# Tuning an antibody against ribonuclease P protein

The target is the ribonuclease P protein component from an Actinomycetota bacterium: MLARDQRLHPRSRVRSTIRHGRRVRSGPIVVHYVPDLARPRAAVVVGRGFGGAVQRHRRQRQVRHALADVWDRLPGGSYVVRALPADATYQELTHSLEAAVSRL

The starting antibody Fv, numbered sequentially along each chain: VH: EVQLVQSGAEVKKPGSSVKVSCKASGYTLAFFPMHWVRQAPGQSLEWIGYIDLFSGETDYNQKFKNRATLTVDNPTNTAYMELSSLRSEDTAFYYCVNGNPSKYYWGQGTLVTVSS VL: DIQLTQSPSTLSASVGDRVTITCRASESLSDGKKNYLTWFQQKPGKAPKLLMYAASKLASGVPSRFSGSGSGTEFTLTISSLQPDDFATYYCQQTLDERLSFGQGTKVEVK

Here is the predicted structure of the unmutated complex.
Amino acid sequence: MLARDQRLHPRSRVRSTIRHGRRVRSGPIVVHYVPDLARPRAAVVVGRGFGGAVQRHRRQRQVRHALADVWDRLPGGSYVVRALPADATYQELTHSLEAAVSRL
Amino acid sequence: EVQLVQSGAEVKKPGSSVKVSCKASGYTLAFFPMHWVRQAPGQSLEWIGYIDLFSGETDYNQKFKNRATLTVDNPTNTAYMELSSLRSEDTAFYYCVNGNPSKYYWGQGTLVTVSS
Amino acid sequence: DIQLTQSPSTLSASVGDRVTITCRASESLSDGKKNYLTWFQQKPGKAPKLLMYAASKLASGVPSRFSGSGSGTEFTLTISSLQPDDFATYYCQQTLDERLSFGQGTKVEVK
Repeated sequence: MLARDQRLHPRSRVRSTIRHGRRVRSGPIVVHYVPDLARPRAAVVVGRGFGGAVQRHRRQRQVRHALADVWDRLPGGSYVVRALPADATYQELTHSLEAAVSRL
Repeated sequence: EVQLVQSGAEVKKPGSSVKVSCKASGYTLAFFPMHWVRQAPGQSLEWIGYIDLFSGETDYNQKFKNRATLTVDNPTNTAYMELSSLRSEDTAFYYCVNGNPSKYYWGQGTLVTVSS
Repeated sequence: DIQLTQSPSTLSASVGDRVTITCRASESLSDGKKNYLTWFQQKPGKAPKLLMYAASKLASGVPSRFSGSGSGTEFTLTISSLQPDDFATYYCQQTLDERLSFGQGTKVEVK
């Protein structure tokens, strides 16, 4: 779970990160990254194509937990992690996220 | 290669304003959030504020909130810091800086001298 | 905002000496995983040069005689055997918050 001070805000920063950040796809996720001097901050996005509200919220929680597991390896800046519509276990999400981060 | 190039030194009178430019070259991506800091001769570094160059969002050190304005001109890949109502205490080197905690890109610095 | 206080303000030393500089923060610079403290070296007329980040990690190209330690609110920069190139002013900086702040500096000068 991401703490409030780990979350990327406001929504204009989230949109800017998606539009202009470095983009790395790894399996069921896409990472958008904008470097900055300060600590990492992240947002998780699950699009309308993923399913209903319950399915989106569950996947959102899974990705947030995976982010917490890799947090100490994140370089400073802004992150948006977008979940693609795909079946994936928690372990597969964590592995994909680690792979994406190593390519930053 | 990422490079930040600032405008040249300026001599200003008290009460006037100065606008320092900082042009990025290499990549457009080098223009993700820009911080401005200053250093009076023989003194410590002092944070002025930052601007997110794509969203235009800013935040300022309270000390400068009513006098400093940070802007960006995206077509020219250039950030600006304007400081108004100048005083002799504003005499300093002004730097633009960005990057991440493991790699900093500093401008070369701009000396602003405020004297009668 | 987060305040950083360095000690000492000035340090006289000779080549070969072990030098230790302390930085204290007004609040913890830890998020439970990392300590968001950076060290810079600055020589007159130059922009600061990155030495250490995340409290203890050497920046690229920095000699191994530089080391950093500490956590939470107290941090140290150590030069194990001072060299002529190391006479400079050293600053700590926090990167926990986007509203950056810096220590007042420690000048290391020839004894």

All structures and outcomes here are computed predictions, not laboratory measurements.

## Around the target's D36–P40 loop

Step 1. Light-chain Y36 rests against target R39 and P40, while light-chain D97 grazes target A38. What happens with Y36M and D97Y together?

Result: The pair is predicted to be strongly deleterious, so the starting design remains the current lead. No reliable complex emerges, and neither mutation can be blamed alone.

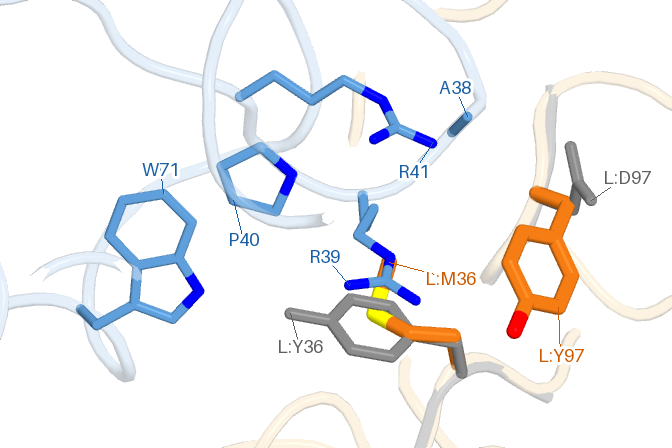
Light-chain Y36M and D97Y overlaid on the earlier pose near target A38, R39 and P40, with old side chains gray, new ones orange and target residues blue. Each close-up shows one of several predicted models, with close polar atoms joined by dashes; only those that persist from model to model count as bonds in the text.

Step 2. Heavy-chain F54 leans on target H20, and heavy-chain V97 on target L37. How do F54T and V97Y fare?

Result: The variant underperforms badly in silico and cannot be placed with confidence. Threonine may be too short to cover the histidine, or tyrosine may crowd the leucine.

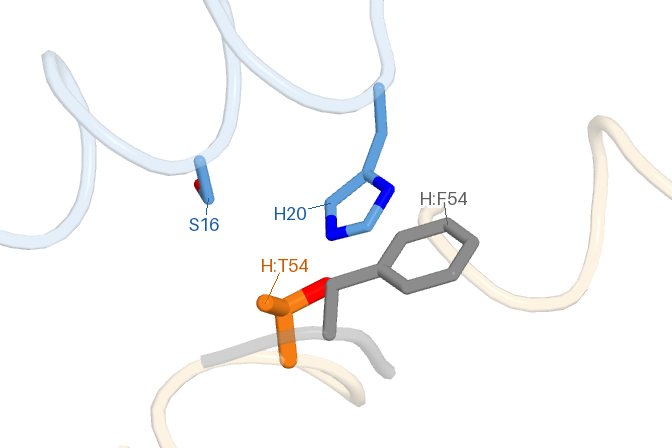
Heavy-chain F54T near target S16 and H20.

Step 3. What if light-chain Y36D alone puts an acid where the ring meets target R39 and P40?

Result: The modelled interaction gets much weaker, with no dependable binding geometry. A short, charged side chain apparently cannot replace the broad ring, even beside an arginine.

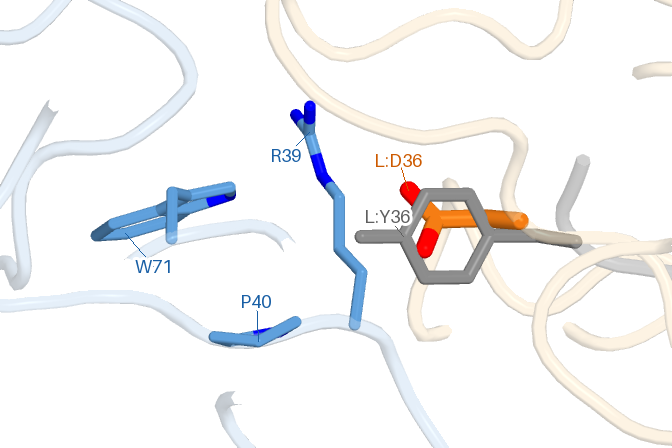
Light-chain Y36D near target R39, P40 and W71.

Step 4. Heavy-chain G99 hydrogen-bonds backbone to backbone with target D36 and L37, and heavy-chain N100 skims the surface around target P35. What do G99M and N100Y do?

Result: They underperform severely in silico, leaving the pose uncertain. Added bulk may hold the two backbones apart.

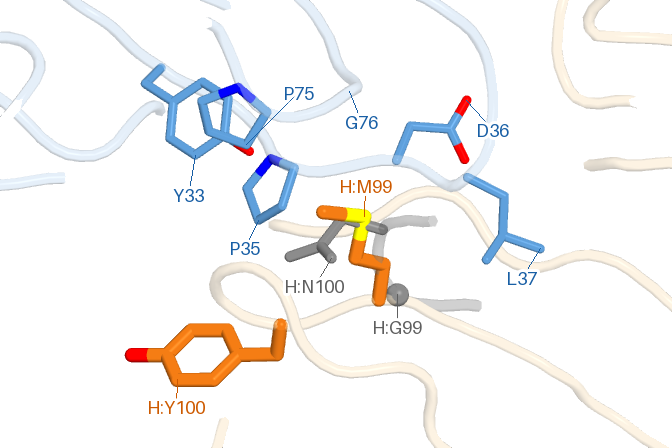
Heavy-chain G99M and N100Y near target P35, D36, L37 and G76.

## The target's helices and neighbouring surfaces

Step 5. Light-chain K33 touches target D72, while light-chain L96 lies against target R39 and hydrogen-bonds to it through the backbone. What follows from K33Y and L96Y?

Result: The modelled interaction gets much stronger, and this variant becomes the current lead. Light-chain Y33 settles against target A68 and W71. Light-chain Y96 keeps the old contacts and adds a hydrogen bond to target D5, which a leucine side chain cannot make. Elsewhere, light-chain E98 gains a salt bridge to target R13 but nears the like-charged target D36, and heavy-chain E57 loses its hydrogen bond to target S12. Aromatic packing and the added polar contacts plausibly help, though each tyrosine's share is unknown.

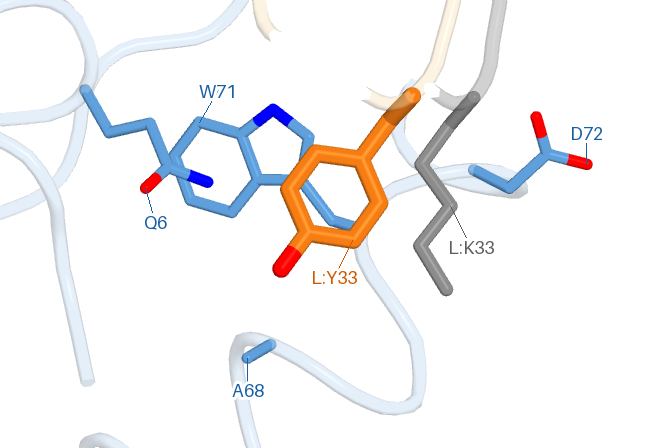
Light-chain K33Y near target Q6, A68, W71 and D72.

Step 6. Heavy-chain Y50 hydrogen-bonds to target R13, and light-chain Y36 covers target R39 and P40. What about heavy-chain Y50F with light-chain Y36P?

Result: This combination is predicted to be highly deleterious and yields no trustworthy pose. Phenylalanine lacks the bonding hydroxyl, while proline removes an aromatic face and constrains the backbone. Either could matter.

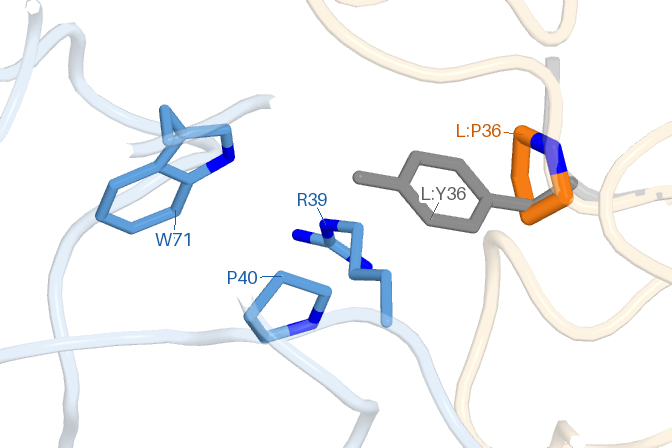
Light-chain Y36P overlaid on the earlier pose near target R39, P40 and W71.

Step 7. Heavy-chain F32 sits against target P35, and light-chain S30 brushes target D5. How do F32I and S30T compare with the current lead?

Result: They are predicted to be neutral and are not kept. Both contacts persist, probably because each replacement preserves the hydrophobic or polar character of the original.

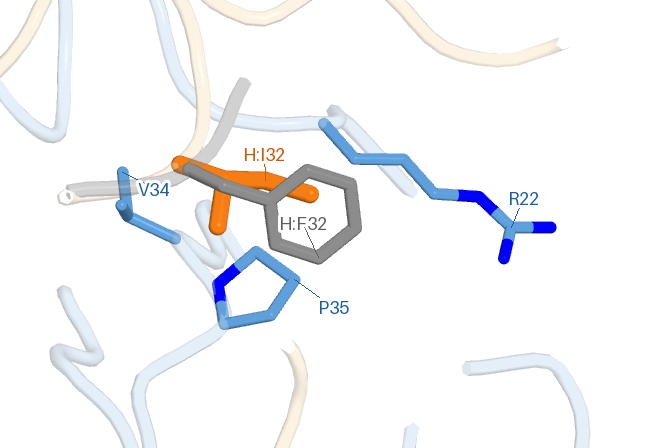
Heavy-chain F32I near target R22, V34 and P35.

Step 8. Heavy-chain F31 lightly touches target H20, V34 and P35, and light-chain S30 just reaches target D5. What comes of F31L and S30F?

Result: The variant underperforms in silico. Heavy-chain L31 grazes only target P35, light-chain F30 finds no stable partner, and heavy-chain Y50 and E57 lose their bonds to target R13. Those indirect losses may explain the decline.

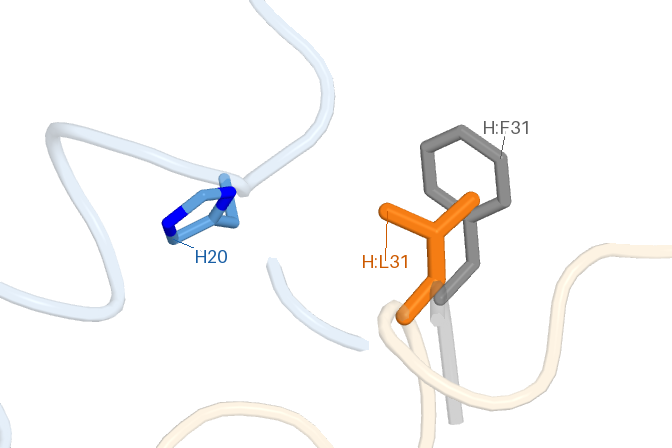
Heavy-chain F31L near target H20.

Step 9. Light-chain Y96 engages target D5 and R39, while light-chain L100 scarcely meets target L37. What is the effect of Y96M and L100Y?

Result: The modelled interaction weakens sharply, and no convincing arrangement is found. Methionine gives up the hydroxyl, and the new tyrosine may lack room, but these causes cannot be separated.

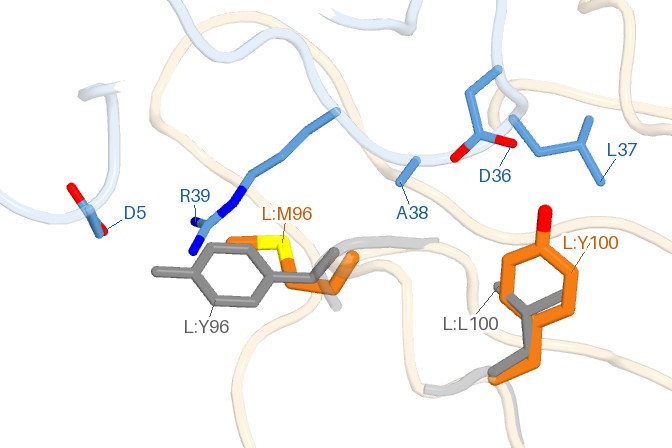
Light-chain Y96M and L100Y near target D5, L37 and R39.

Step 10. Light-chain D31 hydrogen-bonds to target W71. What does lengthening it by one carbon, with D31E, do?

Result: The mutation is predicted to be strongly deleterious. Glutamate keeps the bond, presses against target W71 and even forms a salt bridge with target R39. However, light-chain Y33 loses its packing against target A68 and W71, and light-chain Y96 its bond to target D5. The longer acid seems to gain contacts at its neighbours' expense.

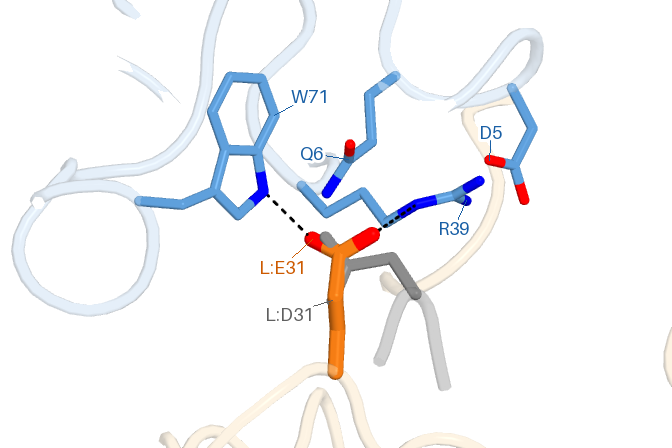
Light-chain D31E near target D5, Q6, R39 and W71.

## Near target H20 and the V34–R39 stretch

Step 11. Heavy-chain F31 skims target H20, V34 and P35, and light-chain D97 skims target A38 and R39. How do F31Y and D97S perform?

Result: The pair outperforms the current lead in silico and is carried forward. Heavy-chain Y31 brushes target H20 and V34, light-chain S97 keeps the same faint contacts, and light-chain K34 loses a hydrogen bond to the backbone of target D72. These contacts do not explain the gain.

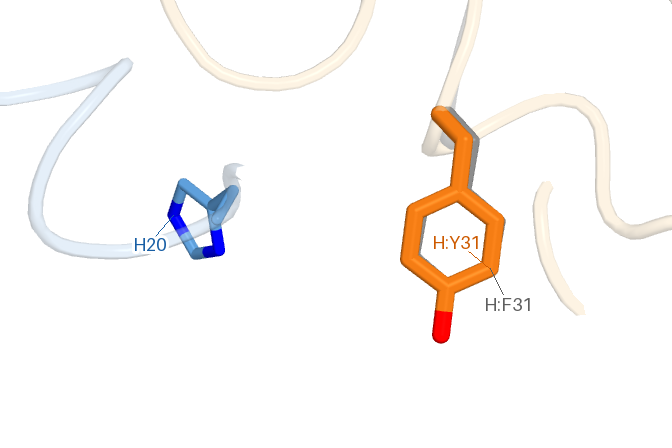
Heavy-chain F31Y near target H20.

Step 12. Heavy-chain F54 contacts target H20, and heavy-chain G99 pairs with the backbone of target D36 and L37. What happens with F54L and G99L?

Result: The variant underperforms by a wide margin in silico, without a credible pose. As in steps 2 and 4, a lost ring or a crowded backbone could be responsible.

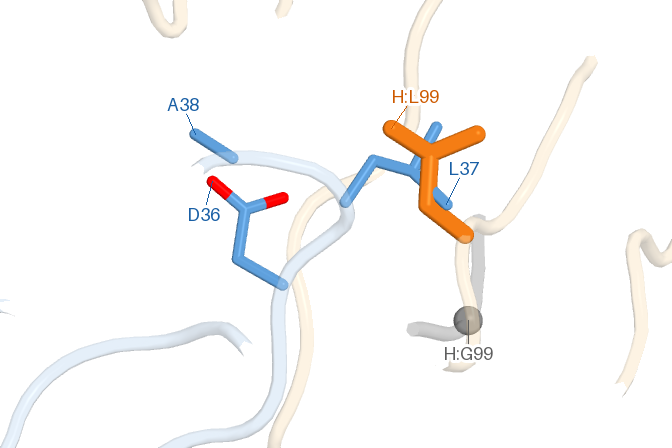
Heavy-chain G99L overlaid on the earlier pose near target D36, L37 and A38.

Step 13. Heavy-chain Y31 makes glancing contact with target H20 and V34. What does Y31N change?

Result: The modelled interaction gets weaker. Asparagine has no lasting target contact, and heavy-chain P33 comes away from target V34. Together with step 8, this suggests that an aromatic ring here helps position the loop.

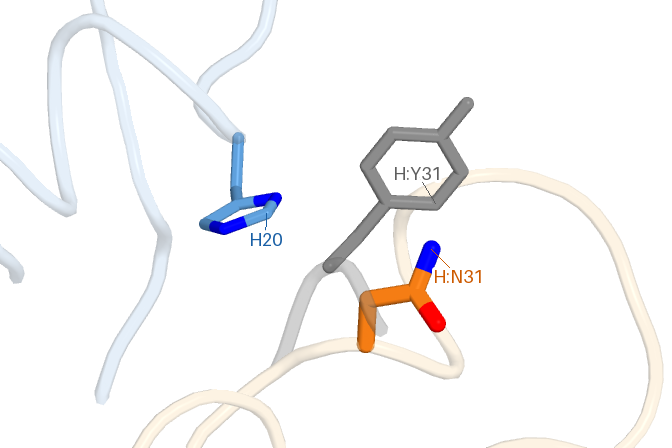
Heavy-chain Y31N near target H20.

Step 14. Heavy-chain N100 lies in loose contact with target D36, L37 and G76. How does N100I fare?

Result: It is predicted to be beneficial and joins the current lead. Isoleucine nestles against target P35, although heavy-chain H35 loses its packing with target L37. A branched hydrocarbon likely suits the nonpolar proline ring better than an amide does.

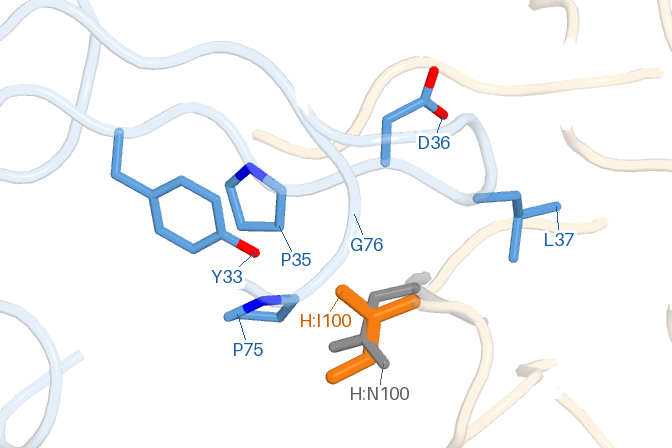
Heavy-chain N100I near target P35, D36, L37 and G76.

Step 15. Heavy-chain G99 now shares a backbone hydrogen bond with target L37. What happens when G99A adds a methyl group?

Result: The modelled interaction becomes far weaker. Alanine touches target D36 and L37, but the backbone bond disappears. Heavy-chain I100 leaves target P35, and heavy-chain P101 shifts from target L37 and G76 to target Y33 and P35. Even a methyl appears to displace this loop, consistent with the methionine and leucine variants.

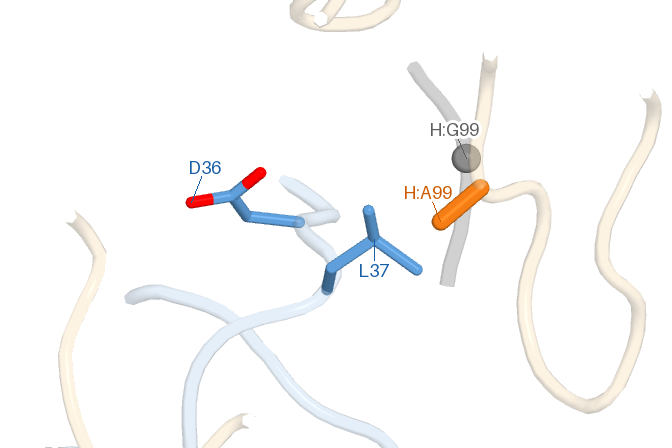
Heavy-chain G99A near target D36 and L37.

Step 16. Heavy-chain F32 rests on target P35. What does the extra hydroxyl of F32Y do?

Result: The mutation is predicted to be neutral, so the current lead stays. The ring still meets target P35, and heavy-chain H35 regains contact with target L37. As with isoleucine, a nonpolar surface seems sufficient.

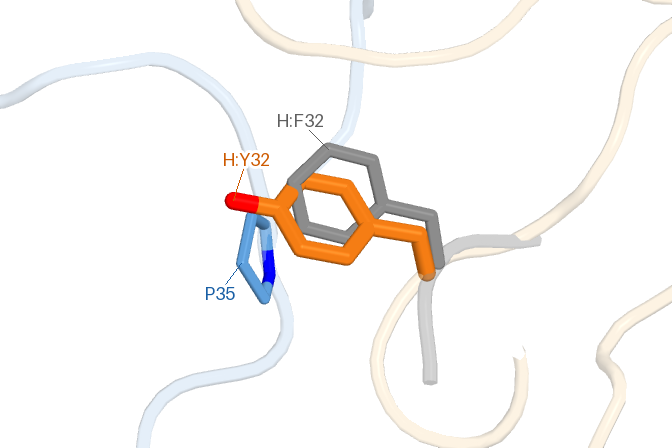
Heavy-chain F32Y near target P35.

## The whole interface

The best design carries light-chain K33Y, L96Y and D97S with heavy-chain F31Y and N100I, and far outperforms the start in silico.

Its sequence: VH: EVQLVQSGAEVKKPGSSVKVSCKASGYTLAYFPMHWVRQAPGQSLEWIGYIDLFSGETDYNQKFKNRATLTVDNPTNTAYMELSSLRSEDTAFYYCVNGIPSKYYWGQGTLVTVSS VL: DIQLTQSPSTLSASVGDRVTITCRASESLSDGYKNYLTWFQQKPGKAPKLLMYAASKLASGVPSRFSGSGSGTEFTLTISSLQPDDFATYYCQQTYSERLSFGQGTKVEVK

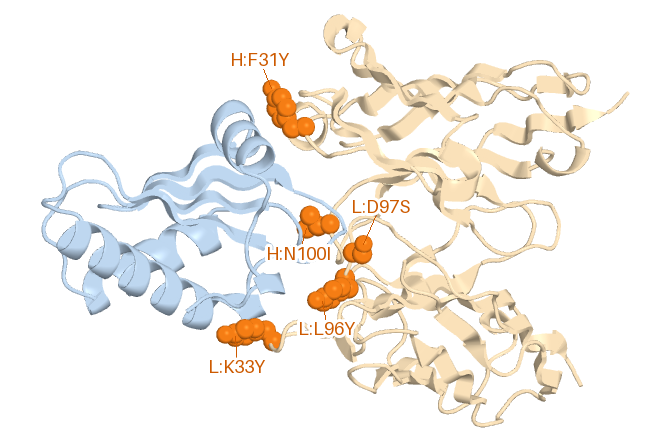
The final complex, with the target pale blue, the binder pale orange and side chains that differ from the start as orange spheres.

The predictions favor a binder that closely follows the target's P35–R41 stretch. Heavy-chain G99 and light-chain T95 pair with its backbone, hydrophobic heavy-chain residues 32 and 100 cover target P35, and light-chain Y36 lays a ring against target R39 and P40.

Around that core, they favor light-chain tyrosines at 33 and 96, introduced together, reaching target W71 and D5. They also favor a short acid at light-chain 31 and an aromatic at heavy-chain 31. Target R13 is met by the hydroxyl of heavy-chain Y50 and the acids heavy-chain E57 and light-chain E98.

They argue against enlarging heavy-chain G99, replacing light-chain Y36 or lengthening light-chain D31. Heavy-chain F54 may also be worth keeping against target H20, though it changes only in paired mutations. A new contact is expected to help most when it leaves the neighbouring ones in place.